# Side-chain requirements of a nanobody against a bacterial heme-binding protein

The surface that the nanobody covers on its target, a bacterial heme-binding protein, centres on a short hydrophobic strand, bordered by helices and loops that carry several charged side chains.

Target sequence: MKTKQVITLDDAKRVAAAARAEAAGNHWDVVIAIVDEGGHLKYFEREDAMIGSIEVAIAKAKSALLFRRPSKLWEDKVVAGNSGCLSMPGVLATEGGLPLIIGDDVVGAIGVSGVKSSEDGQVAAAGAKAL

Starting nanobody: QVQLVESGGGLVQTGGSLRLSCAASGRTFSKYAYGWFRQAPGKEREFVSSINVRFDLIFYANSVKGRFTISRDNAKNTVYLQMNSLKAEDTAVYYCAAADAYNMGYQDPSAMEYWGQGTQVTVSS

Predicted starting complex, target first:
Amino acid sequence: MKTKQVITLDDAKRVAAAARAEAAGNHWDVVIAIVDEGGHLKYFEREDAMIGSIEVAIAKAKSALLFRRPSKLWEDKVVAGNSGCLSMPGVLATEGGLPLIIGDDVVGAIGVSGVKSSEDGQVAAAGAKAL
Amino acid sequence: QVQLVESGGGLVQTGGSLRLSCAASGRTFSKYAYGWFRQAPGKEREFVSSINVRFDLIFYANSVKGRFTISRDNAKNTVYLQMNSLKAEDTAVYYCAAADAYNMGYQDPSAMEYWGQGTQVTVSS
């Protein structure tokens, strides 16, 4: 039987606050979504980001959790001509999703959407580093 | 702070091989992505290969695919670049660089947070 760490709401708030600060410093309107180790929504915020970004941010977080990898991996594969990865259930092939990691454990994931995918990724990285 | 020390450079004939090493210290090895970059005289520093140790992701520049292999030894906190079938155009100073594993811009030198001092690779024709 294994012991595992799980993300708390306070952990999610700390991650989100760092991501929000990065976005605010650049005047970017984004959705920030954080999922727990089971892929269930733990934290969500949106001010003025477009509504299309809501489900995209959540899907980026879930993709990063499912595959234990940044969603940028899939974007890069598609750009390189390997579009077969798009057939895998749960892949979102756009940068902005990152696993949240403590030690060797993926404890959740963050997803960001609202601006260019590289900018979404920058915001997500600022959040993930604050865990 | 992360400190990076390259070794293994030298003079080699066209078609030869070299293995570069990058020893990392100062912080947890598995929290970083490591990249190899090179700079020939009069040229900009260019991406060669990277390994994200946290996520087990490996990338190569098109010019080195099939000839170079990046690897790591977690016990020794060391990243390697095995360079085979060397060509004159591979002559450059090779730099090891590191960034937090969450920084996904591995191919861009400006995304790197820490740099080694470089090691010279010279391929004689």
């Amino acid at each position: 039987m294994k012991t595992k760490q799980v993300i708390t709401l306070d952990d999610a708030k700390r991650v989100a606050a760092a991501a929000r600060a990065e976005a605010a410093g650049n005047h970017w309107d984004v959705v920030i979504a954080i999922v727990d180790e089971g892929g269930h929504l733990k934290y969500f915020e949106r001010e003025d980001a477009m509504i299309g970004s809501i489900e995209v941010a959540i899907a980026k977080a879930k993709s990063a959790l499912l595959f234990r990898r940044p969603s940028k991996l899939w974007e890069d594969k598609v750009v390189a001509g390997n579009s077969g990865c798009l057939s895998m259930p749960g892949v979102l092939a756009t940068e902005g999703g990152l696993p949240l990691i403590i030690g060797d454990d993926v404890v959740g994931a963050i997803g960001v959407s609202g601006v260019k995918s590289s900018e979404d990724g920058q915001v997500a990285a600022a959040g993930a580093k604050a865990l | 702070q992360v400190q990076l020390v390259e070794s293994g450079g030298g003079l080699v004939q066209t078609g030869g091989s070299l293995r570069l090493s990058c020893a990392a210290s100062g912080r947890t090895f598995s929290k970083y992505a490591y990249g190899w970059f090179r700079q020939a005289p009069g040229k900009e520093r260019e991406f060669v290969s990277s390994i994200n140790v946290r996520f087990d992701l490996i990338f190569y520049a098109n010019s080195v695919k099939g000839r170079f292999t990046i690897s790591r030894d977690n016990a020794k906190n060391t990243v390697y670049l095995q360079m085979n079938s060397l060509k004159a155009e591979d002559t450059a100073v090779y730099y090891c660089a590191a960034a937090d594993a969450y920084n996904m811009g591995y191919q861009d030198p400006s995304a790197m947070e820490y740099w080694g001092q470089g090691t010279q690779v010279t391929v004689s024709s």

All structures and binding effects described here are computed predictions, and none is an experimental observation.

In the starting design, CDR2 lies against target R69, P70, L73, P99 and I101. CDR3 meets the target strand from L98 to I101, the helix bearing A125, A128 and K129, and the region around K72. Each candidate is made from, and compared with, the best design so far, called the reference. Substitutions always refer to the binder.

(1) The first candidate carries R54->Y/D100->N. In CDR2, R54 rests on target I101 and hydrogen-bonds to the backbone of target G103, while D100 in CDR3 lies against target K129. The candidate is predicted to be a far weaker binder than the reference. It cannot be placed reliably on the target, and this result alone does not separate the two substitutions.

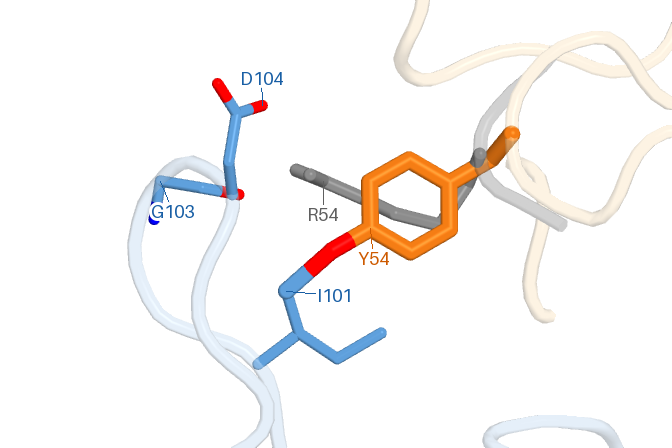
R54->Y near target I101, G103 and D104, with the old side chain in gray, the new one in orange and target residues in blue. Each close-up shows one of several predicted models, with close polar atoms joined by dashes; the discussion ignores those that don't recur across predictions.

(2) F59->Y adds a hydroxyl to a CDR2 ring that only grazes target D76. Modelling suggests that the binder gains affinity, and this candidate becomes the reference. Y59 rests against D76 and hydrogen-bonds to it, which probably outweighs the loss of the bond from binder R54 to target G103 and of the contact between binder L57 and target R69.

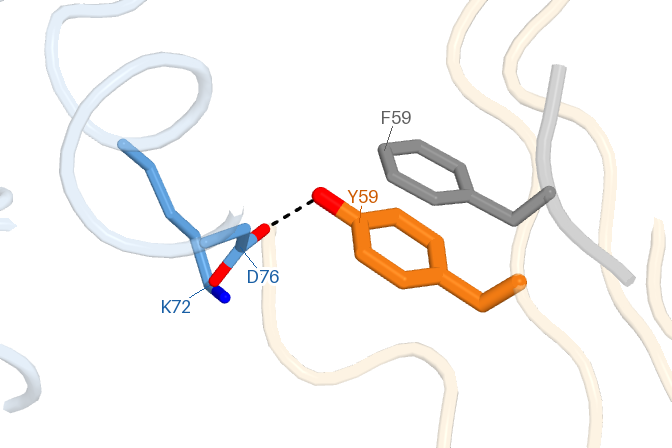
F59->Y beside target K72 and D76.

(3) F55->R replaces the CDR2 ring that sits on target P70, P99 and I101. According to the prediction, the binder becomes far worse at holding the target. No dependable pose emerges, but a flexible, charged side chain is presumably a poor match for this nonpolar patch.

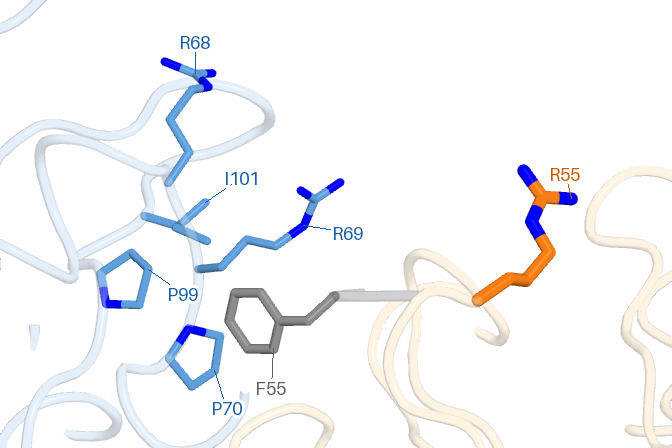
F55->R laid onto the earlier design's pose, with target R68, R69, P70, P99 and I101.

(4) T28->S/M104->G alters a CDR1 residue with no lasting target contact and removes a CDR3 side chain that lies on target P70 and K72. Predicted affinity is about level, and the reference stands. S28 also lacks steady contact, G104 only brushes target K72 and E95, and binder Y102 loses its packing against target P99. The methionine may contribute little, although the paired change leaves this uncertain.

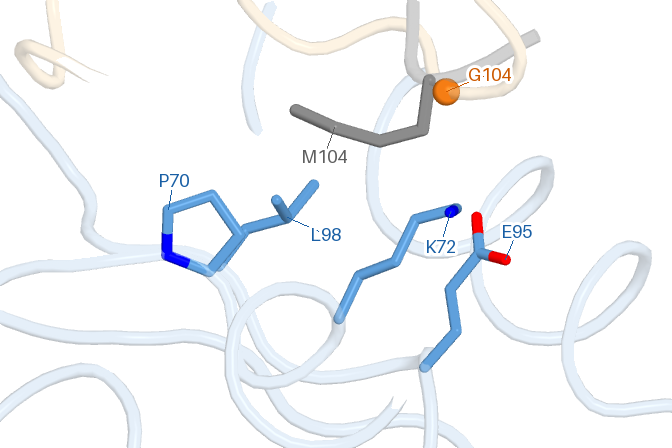
M104->G among target P70, K72, E95 and L98.

(5) A111->G removes a CDR3 methyl group that has no steady contact with the target. The candidate is predicted to bind comparably to the reference and is not kept. Glycine likewise finds no partner, consistent with a position outside the interface.

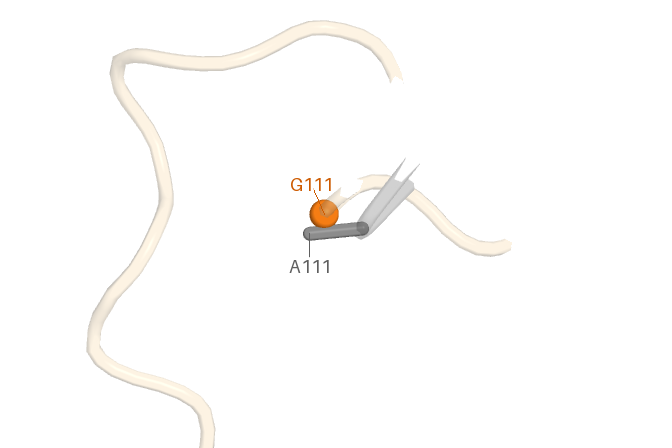
A111->G, with no target residue near enough to be drawn.

(6) D100->Y puts a large aromatic residue in place of the small acid beside target K129. In the model, the binder loses affinity. Y100 still touches K129, but binder Y102 no longer packs against target P99 or K129, suggesting that the added bulk disturbs this neighbour.

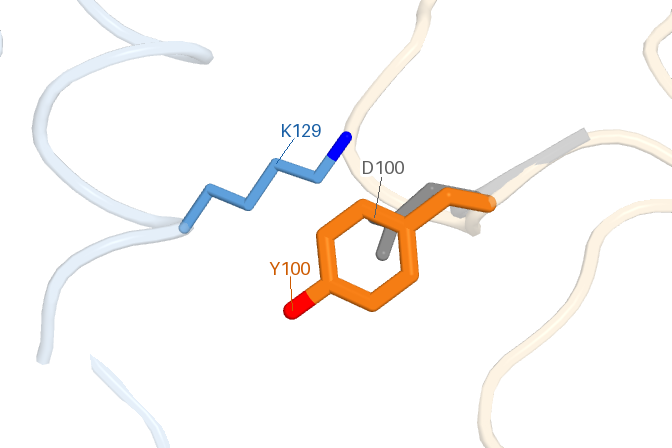
D100->Y next to target K129.

(7) L57->F enlarges a CDR2 residue that rests on target L73. The prediction makes the binder about as good at holding the target as before, so leucine stays. F57 reaches target P70 as well as L73, but the extra contact brings no evident benefit.

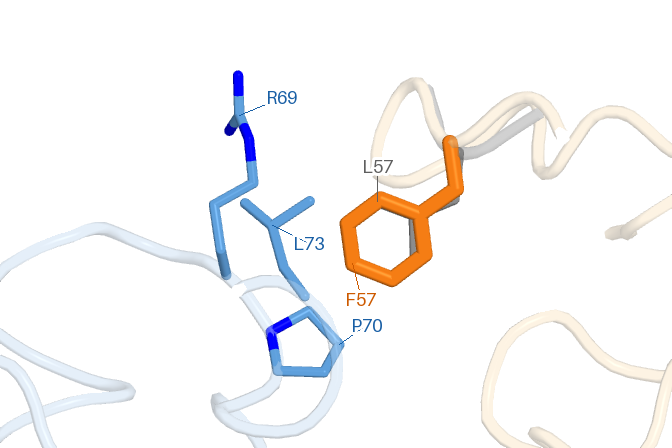
L57->F with target R69, P70 and L73.

(8) M104->G, now alone, removes the side chain that covers target P70 and K72. The result is approximate parity in predicted affinity, and the reference is unchanged. G104 makes only a glancing contact with target E95, which supports the inference that the methionine's packing is dispensable.

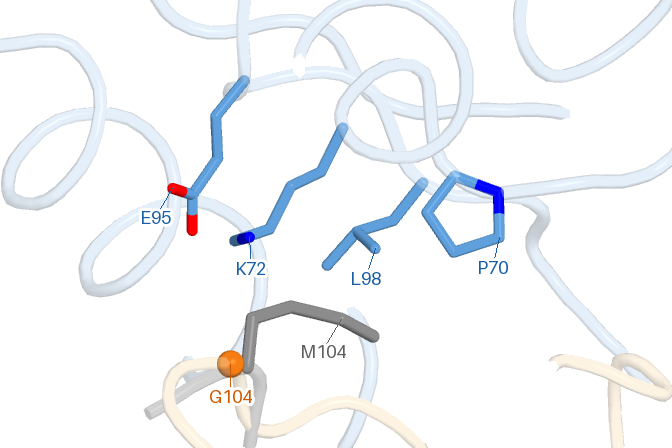
M104->G with target P70, K72, E95 and L98.

(9) D100->N exchanges the acid against target K129 for an amide of similar size. Computed binding is comparable to that of the reference, which is retained. N100 keeps the lysine contact, although binder Y102 loses its packing against target P99. The negative charge therefore seems unnecessary, and R54->Y becomes the likelier cause of the first candidate's decline, though that was built on a different reference.

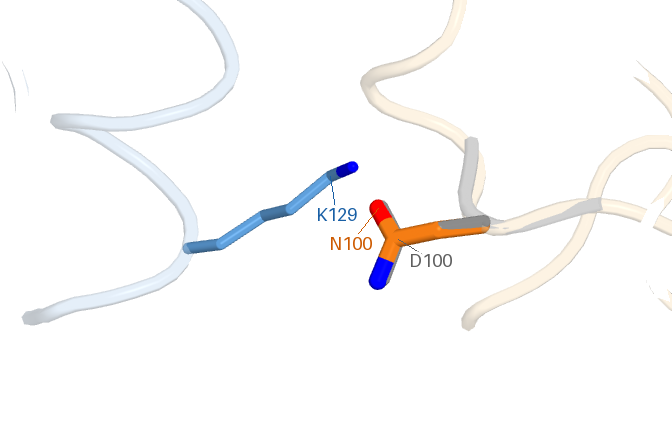
D100->N beside target K129.

(10) Y102->K replaces the CDR3 residue that lies against target L98, P99, A125, A128 and K129 and hydrogen-bonds to the target backbone at P99 and I101. Modelling indicates a large loss of affinity, with no reliable placement of the binder. Lysine probably cannot fill the space between strand and helix as the ring does, and it would bring a positive charge close to target K129.

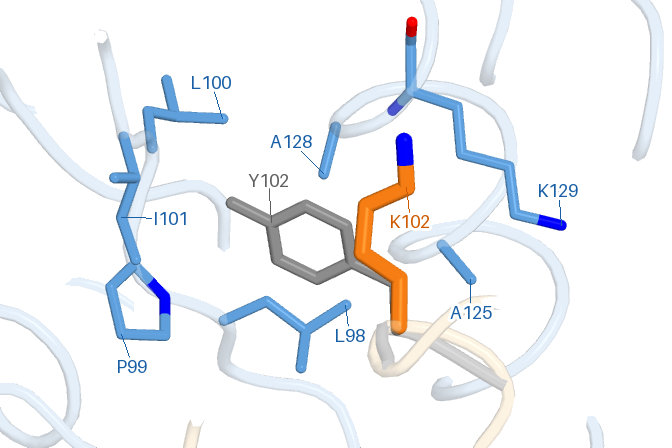
Y102->K laid onto the earlier design's pose, with target L98 to I101, A125, A128 and K129.

(11) D100->I introduces a branched hydrophobic side chain where aspartate meets target K129. By the prediction, the binder holds the target far less well. I100 maintains that contact, but binder Y102 loses its packing against target P99 and K129, as it does with tyrosine at position 100. Since asparagine costs only the P99 contact and is tolerated, the separation of Y102 from K129 looks the more telling change.

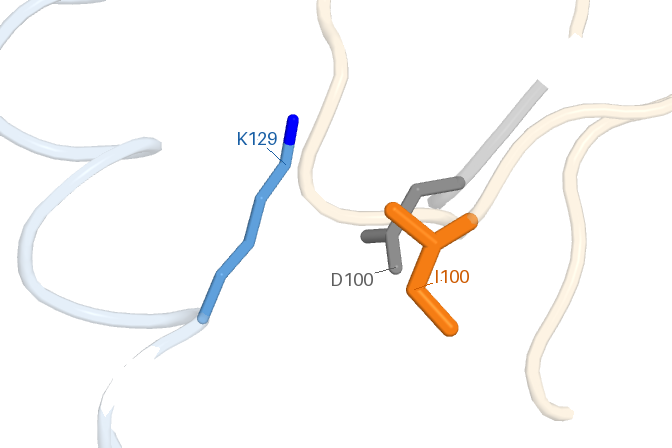
D100->I beside target K129.

(12) M104->S places a small polar residue where methionine touches target P70 and K72. The variant shows a predicted affinity gain and becomes the reference, with Y59 carried forward. S104 keeps the K72 contact and hydrogen-bonds to target E95, while binder Y102 gives up its packing against target P99. Because glycine brings no gain here, the hydroxyl is a likelier explanation than reduced size.

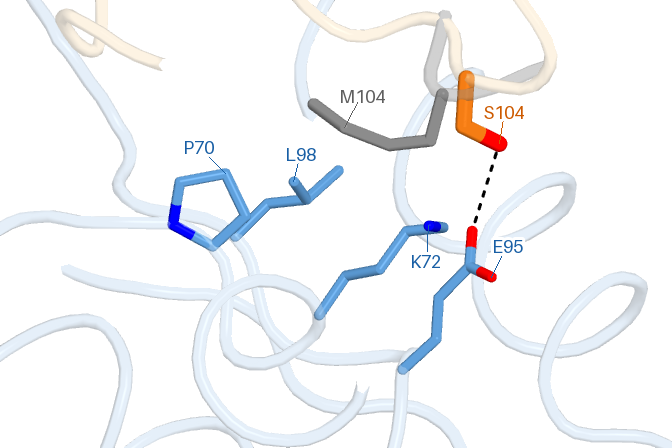
M104->S among target P70, K72, E95 and L98.

(13) F55->P/D100->I changes both contacting loops. F55 covers target P70, P99 and I101 and, in this reference, hydrogen-bonds through its backbone to target R69; D100 adjoins target K129. The candidate is predicted to bind far more weakly, and its pose is uncertain. Proline lacks both the aromatic ring and a backbone amide hydrogen, but D100->I is already damaging alone, so the proline's share is unknown.

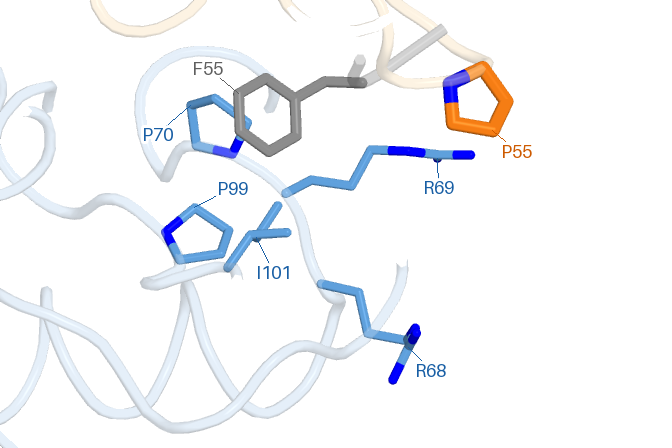
F55->P laid onto the earlier design's pose, with target R68, R69, P70, P99 and I101.

(14) R54->H puts a compact ring in place of the long side chain lying on target I101. The modelled binder suffers a large drop in affinity. H54 still touches I101 and binder F55 gains target L98, but binder D100 leaves target K129, and binder Y102 loses its hydrogen bonds to the target backbone at P99 and I101. A rigid ring here may shift the binder enough to unseat CDR3, which would also fit the candidate containing Y54.

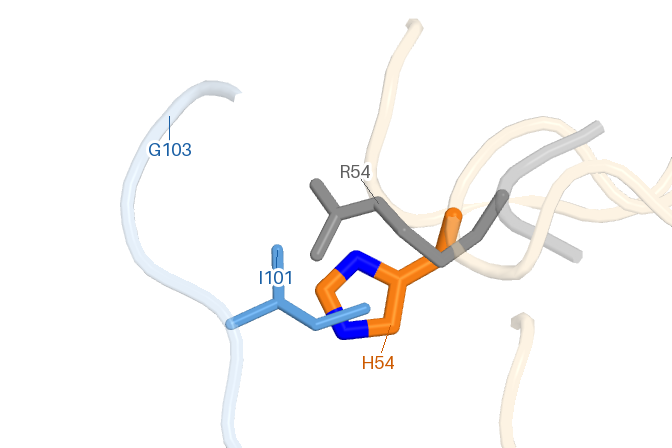
R54->H near target I101 and G103.

(15) D100->F sets a nonpolar ring where aspartate contacts target K129. According to the prediction, the binder's hold on the target becomes far poorer. F100 touches the lysine, but binder Y102 loses its packing there and binder N103 its hydrogen bond. Binder R54 regains its bond to target G103, apparently too little to offset the disruption around K129.

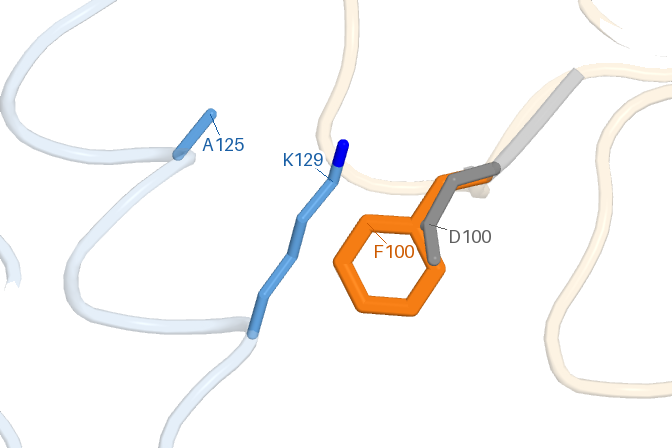
D100->F with target A125 and K129.

(16) D100->Y again replaces the aspartate beside target K129, this time in the reference containing S104. The predicted affinity loss is large. With no trustworthy pose there are no contacts to explain it, but the direction agrees with the other bulky substitutions at this position.

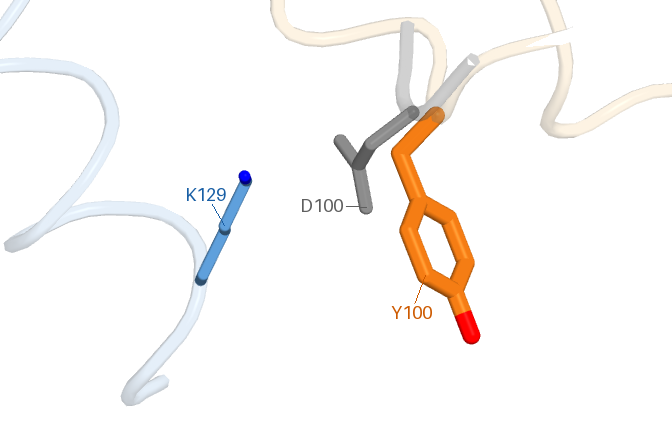
D100->Y with target K129.

(17) R54->L/L57->I alters two CDR2 residues, of which R54 lies on target I101 and L57 now on target P70 and L73. The candidate is predicted to be a stronger binder and becomes the reference. L54 retains the I101 contact, while I57 keeps L73 and exchanges P70 for target R69. Leucine plausibly suits the nonpolar I101 without imposing a ring, but neither substitution is tested alone, so the gain belongs to the pair.

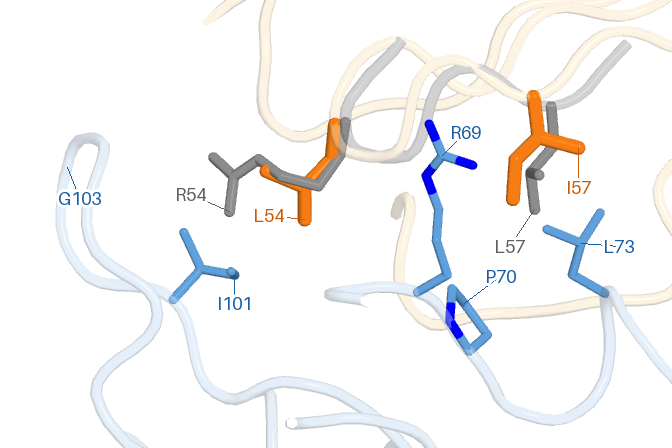
R54->L/L57->I with target R69, P70, L73, I101 and G103.

The best design overall carries R54->L/L57->I/F59->Y/M104->S. Its interface is modelled with confidence, and it is predicted to bind far better than the starting nanobody.

Final sequence: QVQLVESGGGLVQTGGSLRLSCAASGRTFSKYAYGWFRQAPGKEREFVSSINVLFDIIYYANSVKGRFTISRDNAKNTVYLQMNSLKAEDTAVYYCAAADAYNSGYQDPSAMEYWGQGTQVTVSS

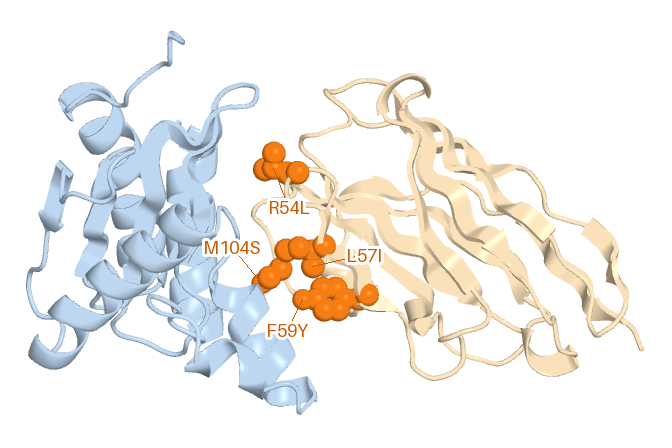
The whole final complex, with the target in pale blue, the binder in pale orange and the side chains that differ from the start as orange spheres.

The predictions favor a binder built around two aromatic residues: F55 on the nonpolar patch of target P70, P99 and I101, and Y102 between the target's strand and helix, hydrogen-bonded to the strand backbone. Around them, hydroxyl groups pair with target acids, Y59 with D76 and S104 with E95. Aliphatic residues at binder positions 54 and 57 are favored together, against target I101 and L73 respectively. Binder position 100 is best kept small and polar, as aspartate or asparagine, which appears to let binder Y102 and N103 stay on target K129.

The same predictions argue against bulky or hydrophobic residues at position 100, against a positively charged side chain in place of F55 or Y102, and against histidine, and probably tyrosine, at position 54. Small changes at binder positions 28 and 111, which lack steady target contact, offer no evident advantage.